Designing a nanobody against a Mesorhizobium anti-sigma factor

The starting design is a nanobody modelled against a helix of its target, an anti-sigma factor from Mesorhizobium sp. All structures and outcomes here come from computation, and none from experiment.

Target: MWVAGVIRPVLAQALQTVESGKEIELAGISDRFRAIATFRNDKQDLCREFEVDSQDRSTAMSVACRSGDEWRVSFAVVAPGDAGGYAPASSTEALDAYLSAIEAGAPMSAEEEVKALDEIRQKDRK

Starting nanobody: QVQLVESGGGSVQAGGSLRLSCAASGRTDNINFMAWFRQAPGKERENVAVIAVEGGKKYYAESVKGRFTISRDNAKNTVYLQMNSLKPEDTAVYYCAAVEIEPYYRGRRKRNYYWGQGTQVTVSS

Predicted structure:
Amino acid sequence: MWVAGVIRPVLAQALQTVESGKEIELAGISDRFRAIATFRNDKQDLCREFEVDSQDRSTAMSVACRSGDEWRVSFAVVAPGDAGGYAPASSTEALDAYLSAIEAGAPMSAEEEVKALDEIRQKDRK
Amino acid sequence: QVQLVESGGGSVQAGGSLRLSCAASGRTDNINFMAWFRQAPGKERENVAVIAVEGGKKYYAESVKGRFTISRDNAKNTVYLQMNSLKPEDTAVYYCAAVEIEPYYRGRRKRNYYWGQGTQVTVSS
């Protein structure tokens, strides 16, 4: 989670393009980005749940929300390495508690997500 | 499938205390979290506190930390909100919520929310 820094462009690009259920290798670094879900929070901001696998085999389980023209990470928790695709209960519980507090509705369907992300990309081209 | 009934709301002077209760009935065995939310006039509904059904870990909004306590009586399927040091800005309709999380493979998890009808809390100066 960046407190004082600019969000890396490669992460912002992945958040605007990668469909939920898909993963990519982030350009210029060896980390893998995995999009999990897209939803609206309690303020109606567009948010995305995602994971980043680091070279040390840990996974950052994160949520980023769109504020104005930029993405901001609003929650992150690190699952220890070698979790075998299953994060420890304490890590997933914290994420699920956070999401239970802020999620306004069901995650978007694939069609709703594609439309929402396309709208963001169209605005950014101008 | 889950019914929630809140009670314990009312009027109190600033600095006072209230205890809200939320009784859950129906199909409660799949509920992962219980929570309190509130909605003040003209404002968006906001989370106050969350409790994990398994293990009982508690989570609070920053605005209520140290003043409010969420708790759960597992045997009675009842969750409580003890509200101390109440302030006029705590005036709101308070809603109990139960959250069911449907697990699936690396992908979208669906959160099903069940809401009570709400109970009014009014804190006067």
């Amino acid at each position: 989670m960046w407190v004082a820094g600019v969000i890396r462009p490669v992460l912002a690009q992945a958040l605007q393009t990668v469909e939920s259920g898909k993963e990519i290798e982030l350009a210029g670094i060896s980390d893998r980005f995995r999009a999990i879900a897209t939803f609206r929070n309690d303020k109606q901001d567009l948010c995305r749940e995602f994971e980043v696998d680091s070279q040390d085999r840990s996974t950052a389980m994160s949520v980023a929300c769109r504020s104005g023209d930029e993405w901001r990470v609003s929650f992150a928790v690190v699952a220890p390495g070698d979790a075998g695709g299953y994060a420890p209960a304490s890590s997933t519980e914290a994420l699920d508690a956070y999401l239970s507090a802020i999620e306004a509705g069901a995650p978007m369907s694939a069609e709703e997500e594609v439309k929402a992300l396309d709208e963001i990309r169209q605005k950014d081209r101008k | 499938q889950v019914q929630l009934v809140e009670s314990g709301g009312g009027s109190v002077q600033a600095g006072g205390s209230l205890r809200l209760s939320c009784a859950a009935s129906g199909r409660t065995d799949n509920i992962n979290f219980m929570a309190w939310f509130r909605q003040a006039p003209g404002k968006e509904r906001e989370n106050v506190a969350v409790i994990a059904v398994e293990g009982g870990k508690k989570y609070y909004a920053e605005s209520v930390k140290g003043r409010f306590t969420i708790s759960r009586d597992n045997a009675k399927n009842t969750v409580y909100l003890q509200m101390n040091s109440l302030k006029p800005e705590d005036t709101a309709v308070y809603y109990c919520a139960a959250v069911e999380i449907e697990p699936y493979y690396r992908g979208r998890r669906k959160r099903n929310y069940y809401w009570g009808q709400g109970t009014q809390v009014t804190v006067s100066s």

Residues are numbered sequentially along each chain, without an antibody scheme. The binder's Phe33 in CDR1 and Ala52 and Tyr59 in CDR2 meet the helix around target Glu93 and Ala97, while framework Phe37 and Asn47 cover target Ala101. In CDR3, Arg109 and Arg111 pair with target Asp96, and Tyr113 hydrogen-bonds to the backbone near target Ser100. Each design adds binder mutations to the running best, initially this sequence, and is compared with it.

What does tyrosine in place of Arg109 do? It is predicted to weaken binding greatly. This CDR3 arginine forms a salt bridge with target Asp96, which a neutral ring cannot reproduce, and the variant has no reliable pose.

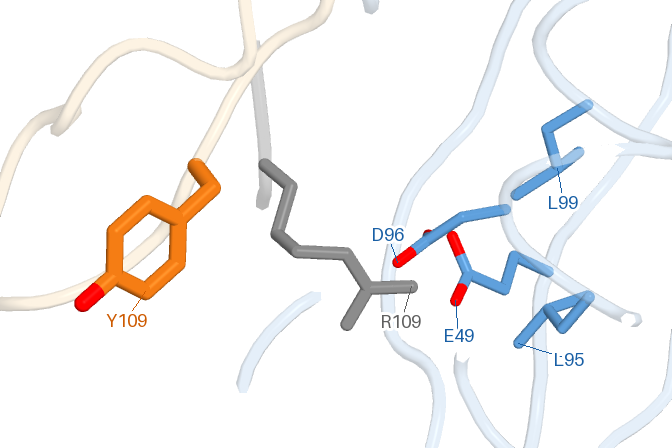
Tyrosine (orange) in place of Arg109 (gray), overlaid on the earlier pose near target Glu49, Leu95, Asp96 and Leu99 (blue). Dashes in these pictures mark polar contacts in a single prediction; the discussion ignores those that don't recur across predictions.

How about valine in place of Lys57? This is predicted to boost binding greatly and becomes the running best. The CDR2 lysine only grazes target Glu93, whereas valine nestles against Glu93 and Ala94, suggesting that a compact nonpolar group suits this spot. The pose also shifts: binder Val50 meets target Ala97, the backbone of binder Gly55 hydrogen-bonds to target Glu93, and binder Tyr59 trades target Ala97 for Tyr98.

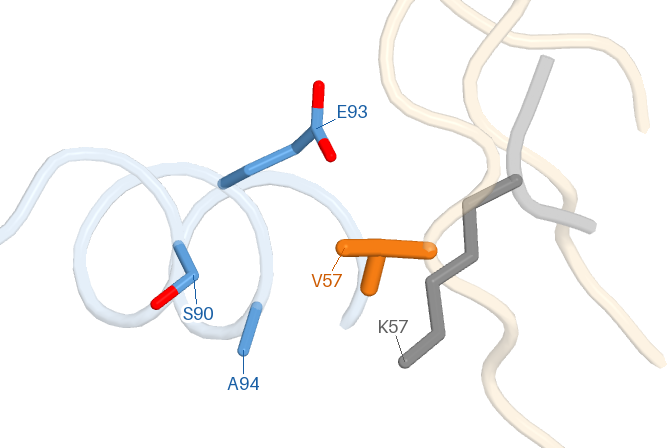
Valine in place of Lys57, with target Ser90, Glu93 and Ala94.

What follows from alanine in place of Val50 and glutamine in place of Arg109? The modelled interface deteriorates sharply, leaving no dependable pose. Val50 in CDR2 covers target Ala97 and Ala101. Alanine offers less surface and glutamine has no charge for target Asp96, so either could be responsible.

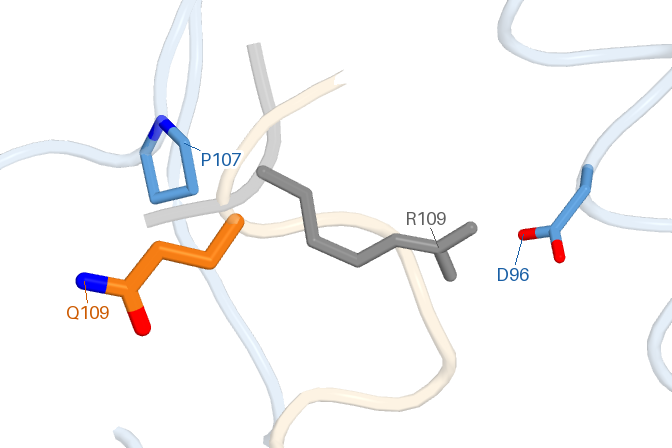
Glutamine in place of Arg109, with target Asp96 and Pro107.

And lysine in place of Arg109 with alanine in place of Tyr113? The design is predicted to bind far worse, and its placement is uncertain. Lysine keeps the charge but lacks arginine's forked hydrogen-bonding tip. Alanine removes a ring that lies against target Ser100 and Glu103 and bonds to the Ser100 backbone.

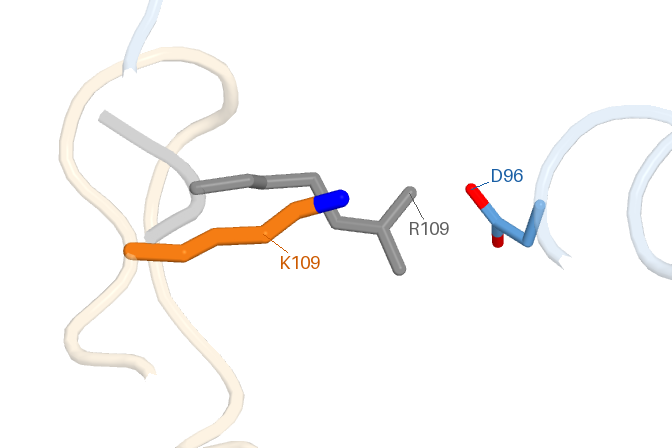
Lysine in place of Arg109, overlaid on the earlier pose near target Asp96.

What happens with aspartate in place of Tyr59 and tryptophan in place of Tyr113? The predicted effect is strongly negative, with no settled pose. Aspartate puts charge where a ring meets target Tyr98 and Ala101, a largely nonpolar patch. Tryptophan stays aromatic but is bulkier and lacks tyrosine's hydroxyl.

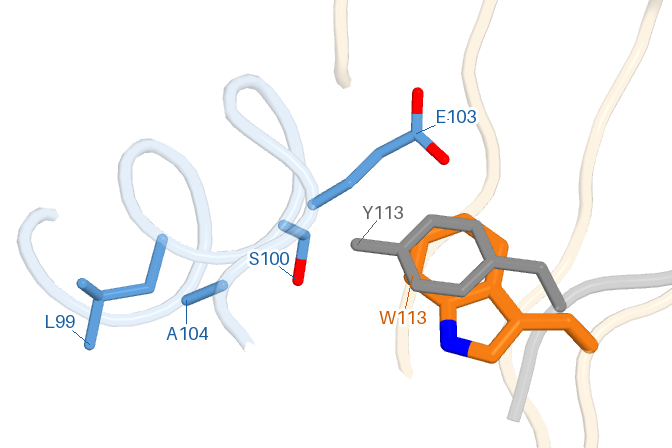
Tryptophan in place of Tyr113, overlaid on the earlier pose near target Leu99, Ser100, Glu103 and Ala104.

How does alanine in place of Arg109 fare alongside isoleucine in place of Tyr113? The pair is predicted to diminish binding severely. Neither side chain can supply its predecessor's polar link, to target Asp96 or Ser100 respectively, which may explain why no convincing pose emerges.

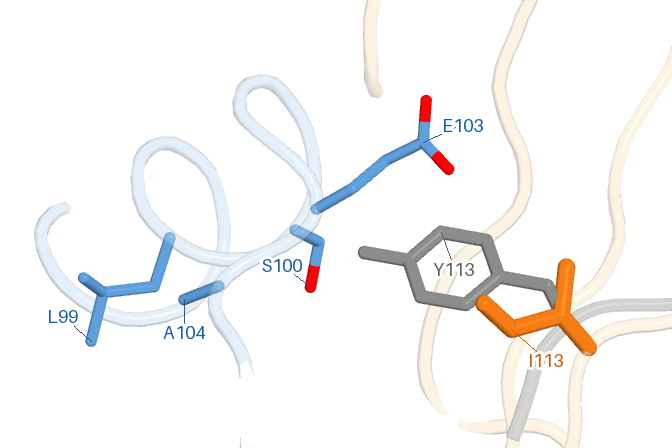
Isoleucine in place of Tyr113, overlaid on the earlier pose near target Leu99, Ser100, Glu103 and Ala104.

What about methionine in place of Phe33 and histidine in place of Ile101? Binding is predicted to weaken greatly, and the pose is unreliable. Phe33 spans target Glu93, Asp96 and Ala97, and CDR3's Ile101 also touches Asp96. A flexible chain and a polar ring may fit less snugly, but their effects cannot be separated.

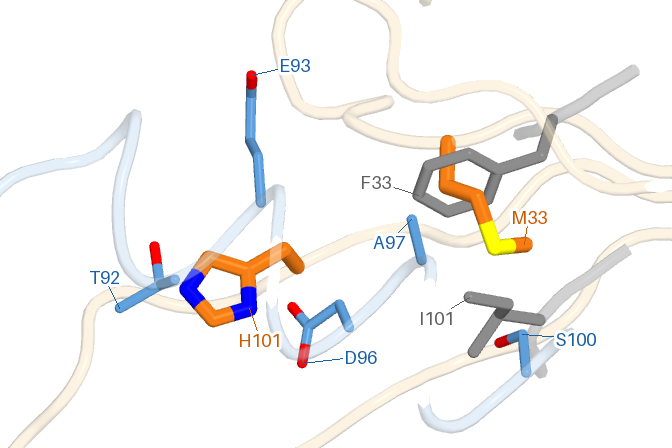
Methionine in place of Phe33 and histidine in place of Ile101, with target Glu93, Asp96, Ala97 and Ser100.

What comes of proline in place of Phe33 and leucine in place of Val50? The modelled interface deteriorates badly, with no clear pose. Proline could distort the CDR1 backbone, and the longer leucine could crowd target Ala97 and Ala101.

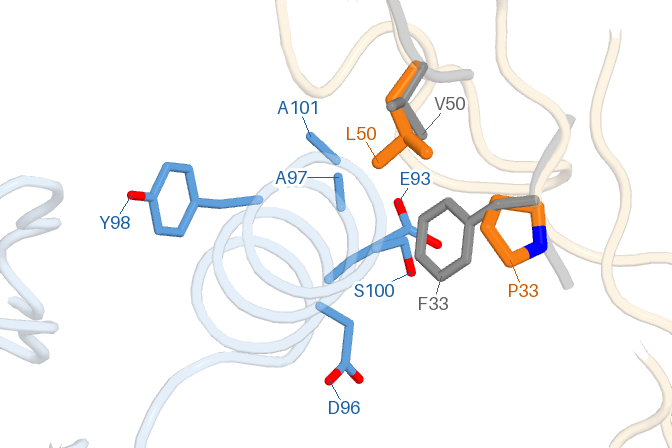
Proline in place of Phe33 and leucine in place of Val50, overlaid on the earlier pose near target Glu93, Asp96, Ala97 and Ala101.

What does serine in place of Arg108 bring? Predicted binding is essentially unchanged, so arginine stays. It rests on target Pro107, while serine touches target Phe39 and hydrogen-bonds to target Glu49. The new contacts in CDR3 apparently just offset the old.

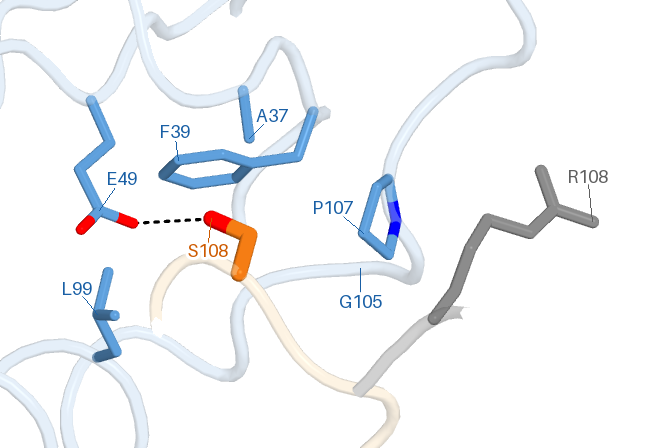
Serine in place of Arg108, with the old binder overlaid on the new pose near target Phe39, Glu49 and Pro107.

How does valine in place of Ala52 turn out? It is predicted to bind far worse. Alanine sits against target Glu93, and this lone mutation leaves no trustworthy pose, suggesting too little room for a branched side chain.

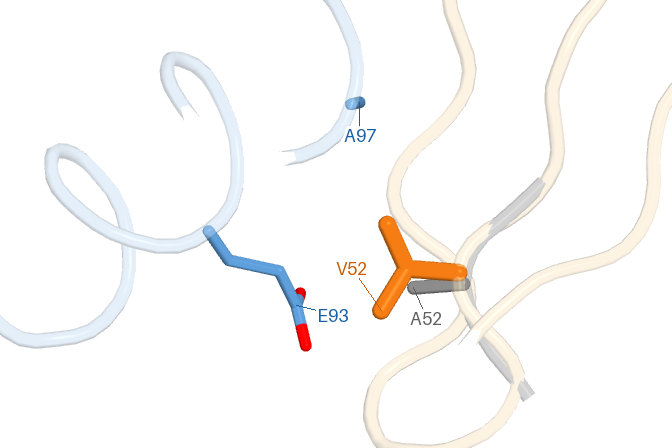
Valine in place of Ala52, overlaid on the earlier pose near target Glu93 and Ala97.

What about phenylalanine in place of Arg111 with asparagine in place of Tyr113? The predicted effect is heavily negative, and the pose is in doubt. Arg111 pairs with target Asp96, lies along Leu99 and hydrogen-bonds to Ser100. Phenylalanine cannot make those polar links, and asparagine is probably too short to stand in for tyrosine.

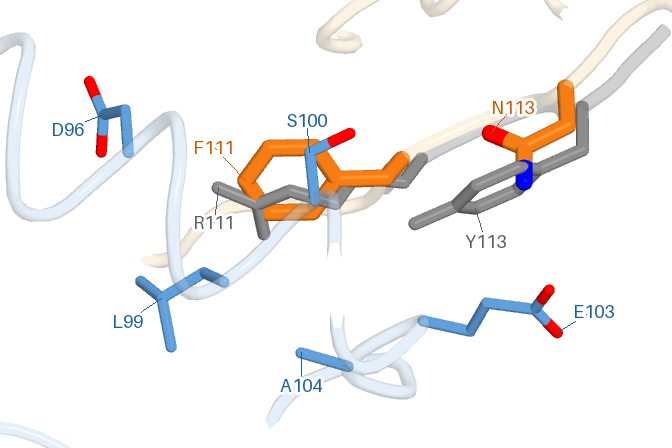
Phenylalanine in place of Arg111 and asparagine in place of Tyr113, with target Asp96, Leu99, Ser100 and Glu103.

And tyrosine in place of Ala52 with methionine in place of Tyr113? These are predicted to diminish binding greatly, giving no firm pose. A ring may overfill the space by target Glu93, while methionine lacks the hydroxyl and flat face that tyrosine offers target Ser100.

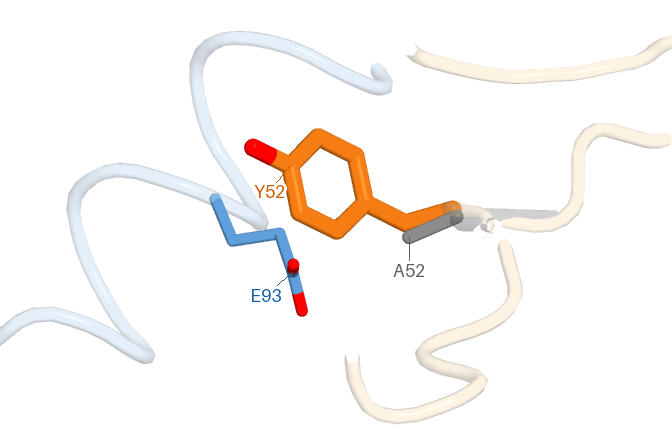
Tyrosine in place of Ala52, overlaid on the earlier pose near target Glu93.

What happens with arginine in place of Glu100 and phenylalanine in place of Arg111? Together they are predicted to strengthen binding, and both enter the running best. Binder position 100 makes no lasting target contact either way, though its charge reversal might suit the acidic helix. Phe111 gives up the salt bridge but lies across target Asp96, Leu99 and Ser100. Binder Arg108 gains a hydrogen bond to the backbone of target Ser20, and binder Lys110 meets target Ala106. Neither mutation earns sole credit, but the result casts suspicion on asparagine at 113 in the earlier pairing.

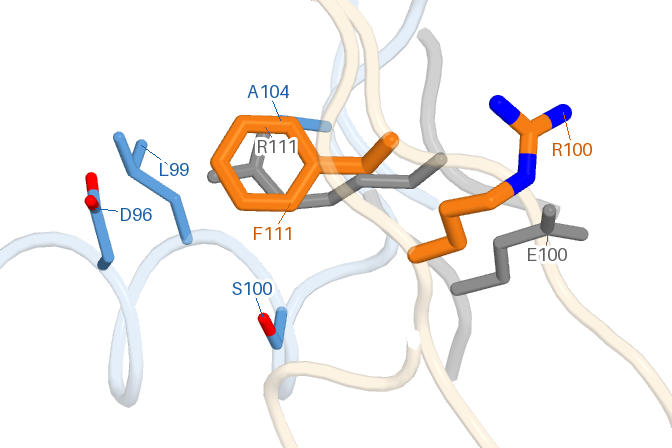
Phenylalanine in place of Arg111 and arginine in place of Glu100, with target Asp96, Leu99, Ser100 and Ala104.

How do threonine in place of Val50 and histidine in place of Val99 fare? The design is predicted to bind much worse and has no assured pose. Threonine brings a hydroxyl to the nonpolar target Ala97 and Ala101, and histidine may be too large where CDR3's Val99 meets target Ser100.

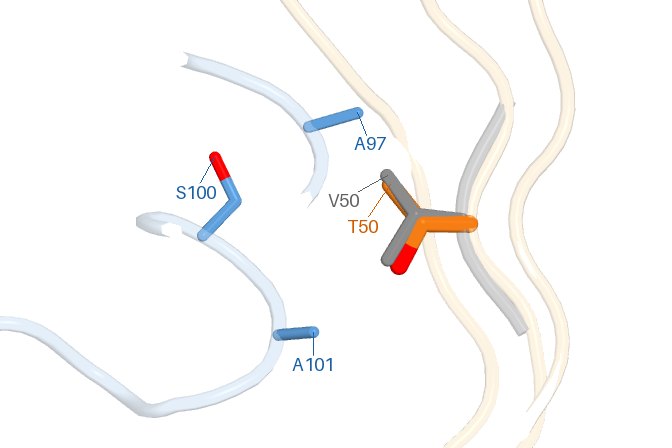
Threonine in place of Val50, overlaid on the earlier pose near target Ala97, Ser100 and Ala101.

What does serine in place of Gly55 do? The predicted effect is neutral, and glycine is kept. It now only brushes target Glu93, to which serine hydrogen-bonds. However, binder Phe33 and Ala52 lose their packing against Glu93, perhaps cancelling the gain.

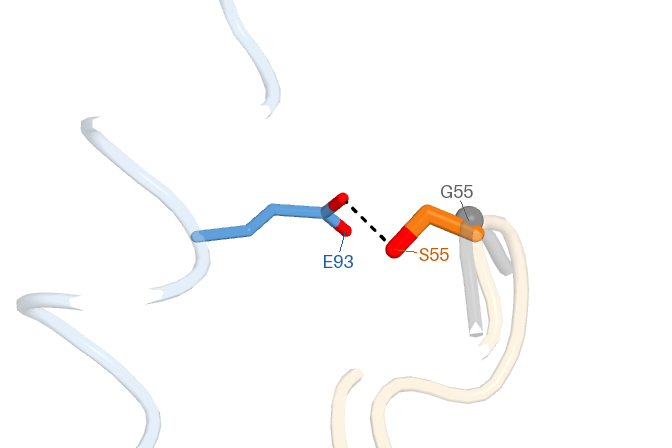
Serine in place of Gly55, with target Glu93.

What about threonine in place of Ala52 and tryptophan in place of Tyr59? The modelled interface deteriorates steeply, without a credible pose. Threonine branches like valine and may crowd target Glu93, while tryptophan may not fit over target Tyr98 and Ala101.

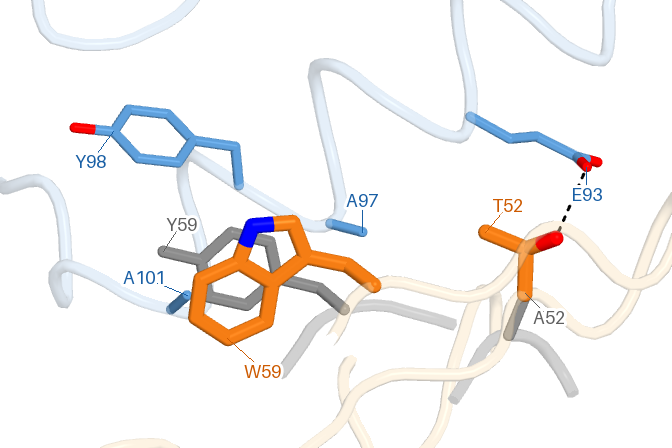
Threonine in place of Ala52 and tryptophan in place of Tyr59, with target Glu93, Ala97, Tyr98 and Ala101.

What follows from asparagine in place of Phe33 and glycine in place of Arg106? The modelled interface improves, and both are carried forward. Asparagine exchanges the ring's packing for hydrogen bonds to target Ser100 and the Asp96 backbone, which methionine and proline could not match. In CDR3, Arg106 has no persistent contact by now, and glycine only skims target Ile36. Binder Val57 gains target Ser90 and binder Tyr59 regains target Ala97, while binder Tyr104 leaves target Ala106. The hydrogen bonds plausibly help, but so might a more flexible loop.

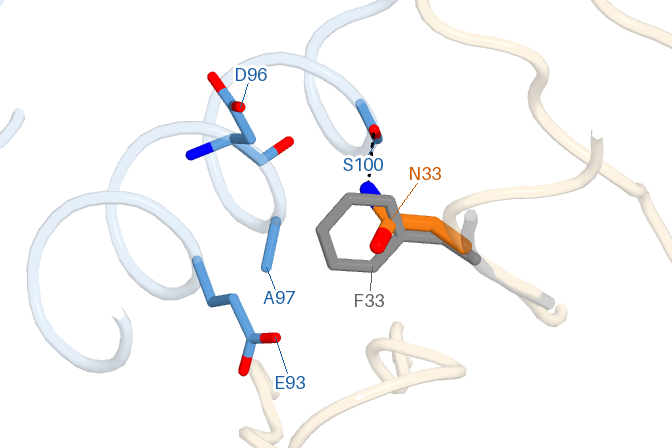
Asparagine in place of Phe33, with target Glu93, Asp96, Ala97 and Ser100.

This is the best design overall, carrying Asn33, Val57, Arg100, Gly106 and Phe111. It has a confidently modelled interface and is predicted to bind far better than the start.

Final nanobody: QVQLVESGGGSVQAGGSLRLSCAASGRTDNINNMAWFRQAPGKERENVAVIAVEGGVKYYAESVKGRFTISRDNAKNTVYLQMNSLKPEDTAVYYCAAVRIEPYYGGRRKFNYYWGQGTQVTVSS

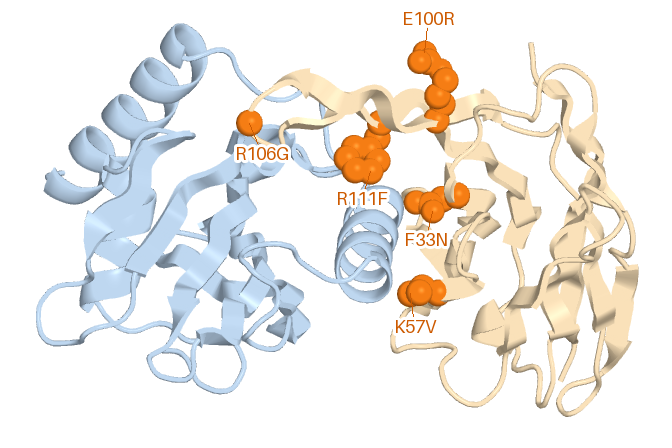
The final complex, with the target pale blue, the binder pale orange and the changed side chains as orange spheres.

The predictions favor a binder that closely follows the target helix from Ser90 to Ala101. In CDR2 they favor valine at 57 against target Glu93 and Ala94, a small alanine at 52, and Val50 and Tyr59 over target Ala97 and Ala101. Around target Asp96 and Ser100, they favor Arg109 for its salt bridge, Tyr113 for packing and a backbone hydrogen bond, and, with their accompanying mutations, polar Asn33 and aromatic Phe111. Positions 55 and 108 tolerate serine without predicted gain.

The predictions argue against enlarging Ala52 or replacing Arg109. Changes to Val50, Tyr59 and Tyr113 also look risky, although each is tested only alongside another mutation.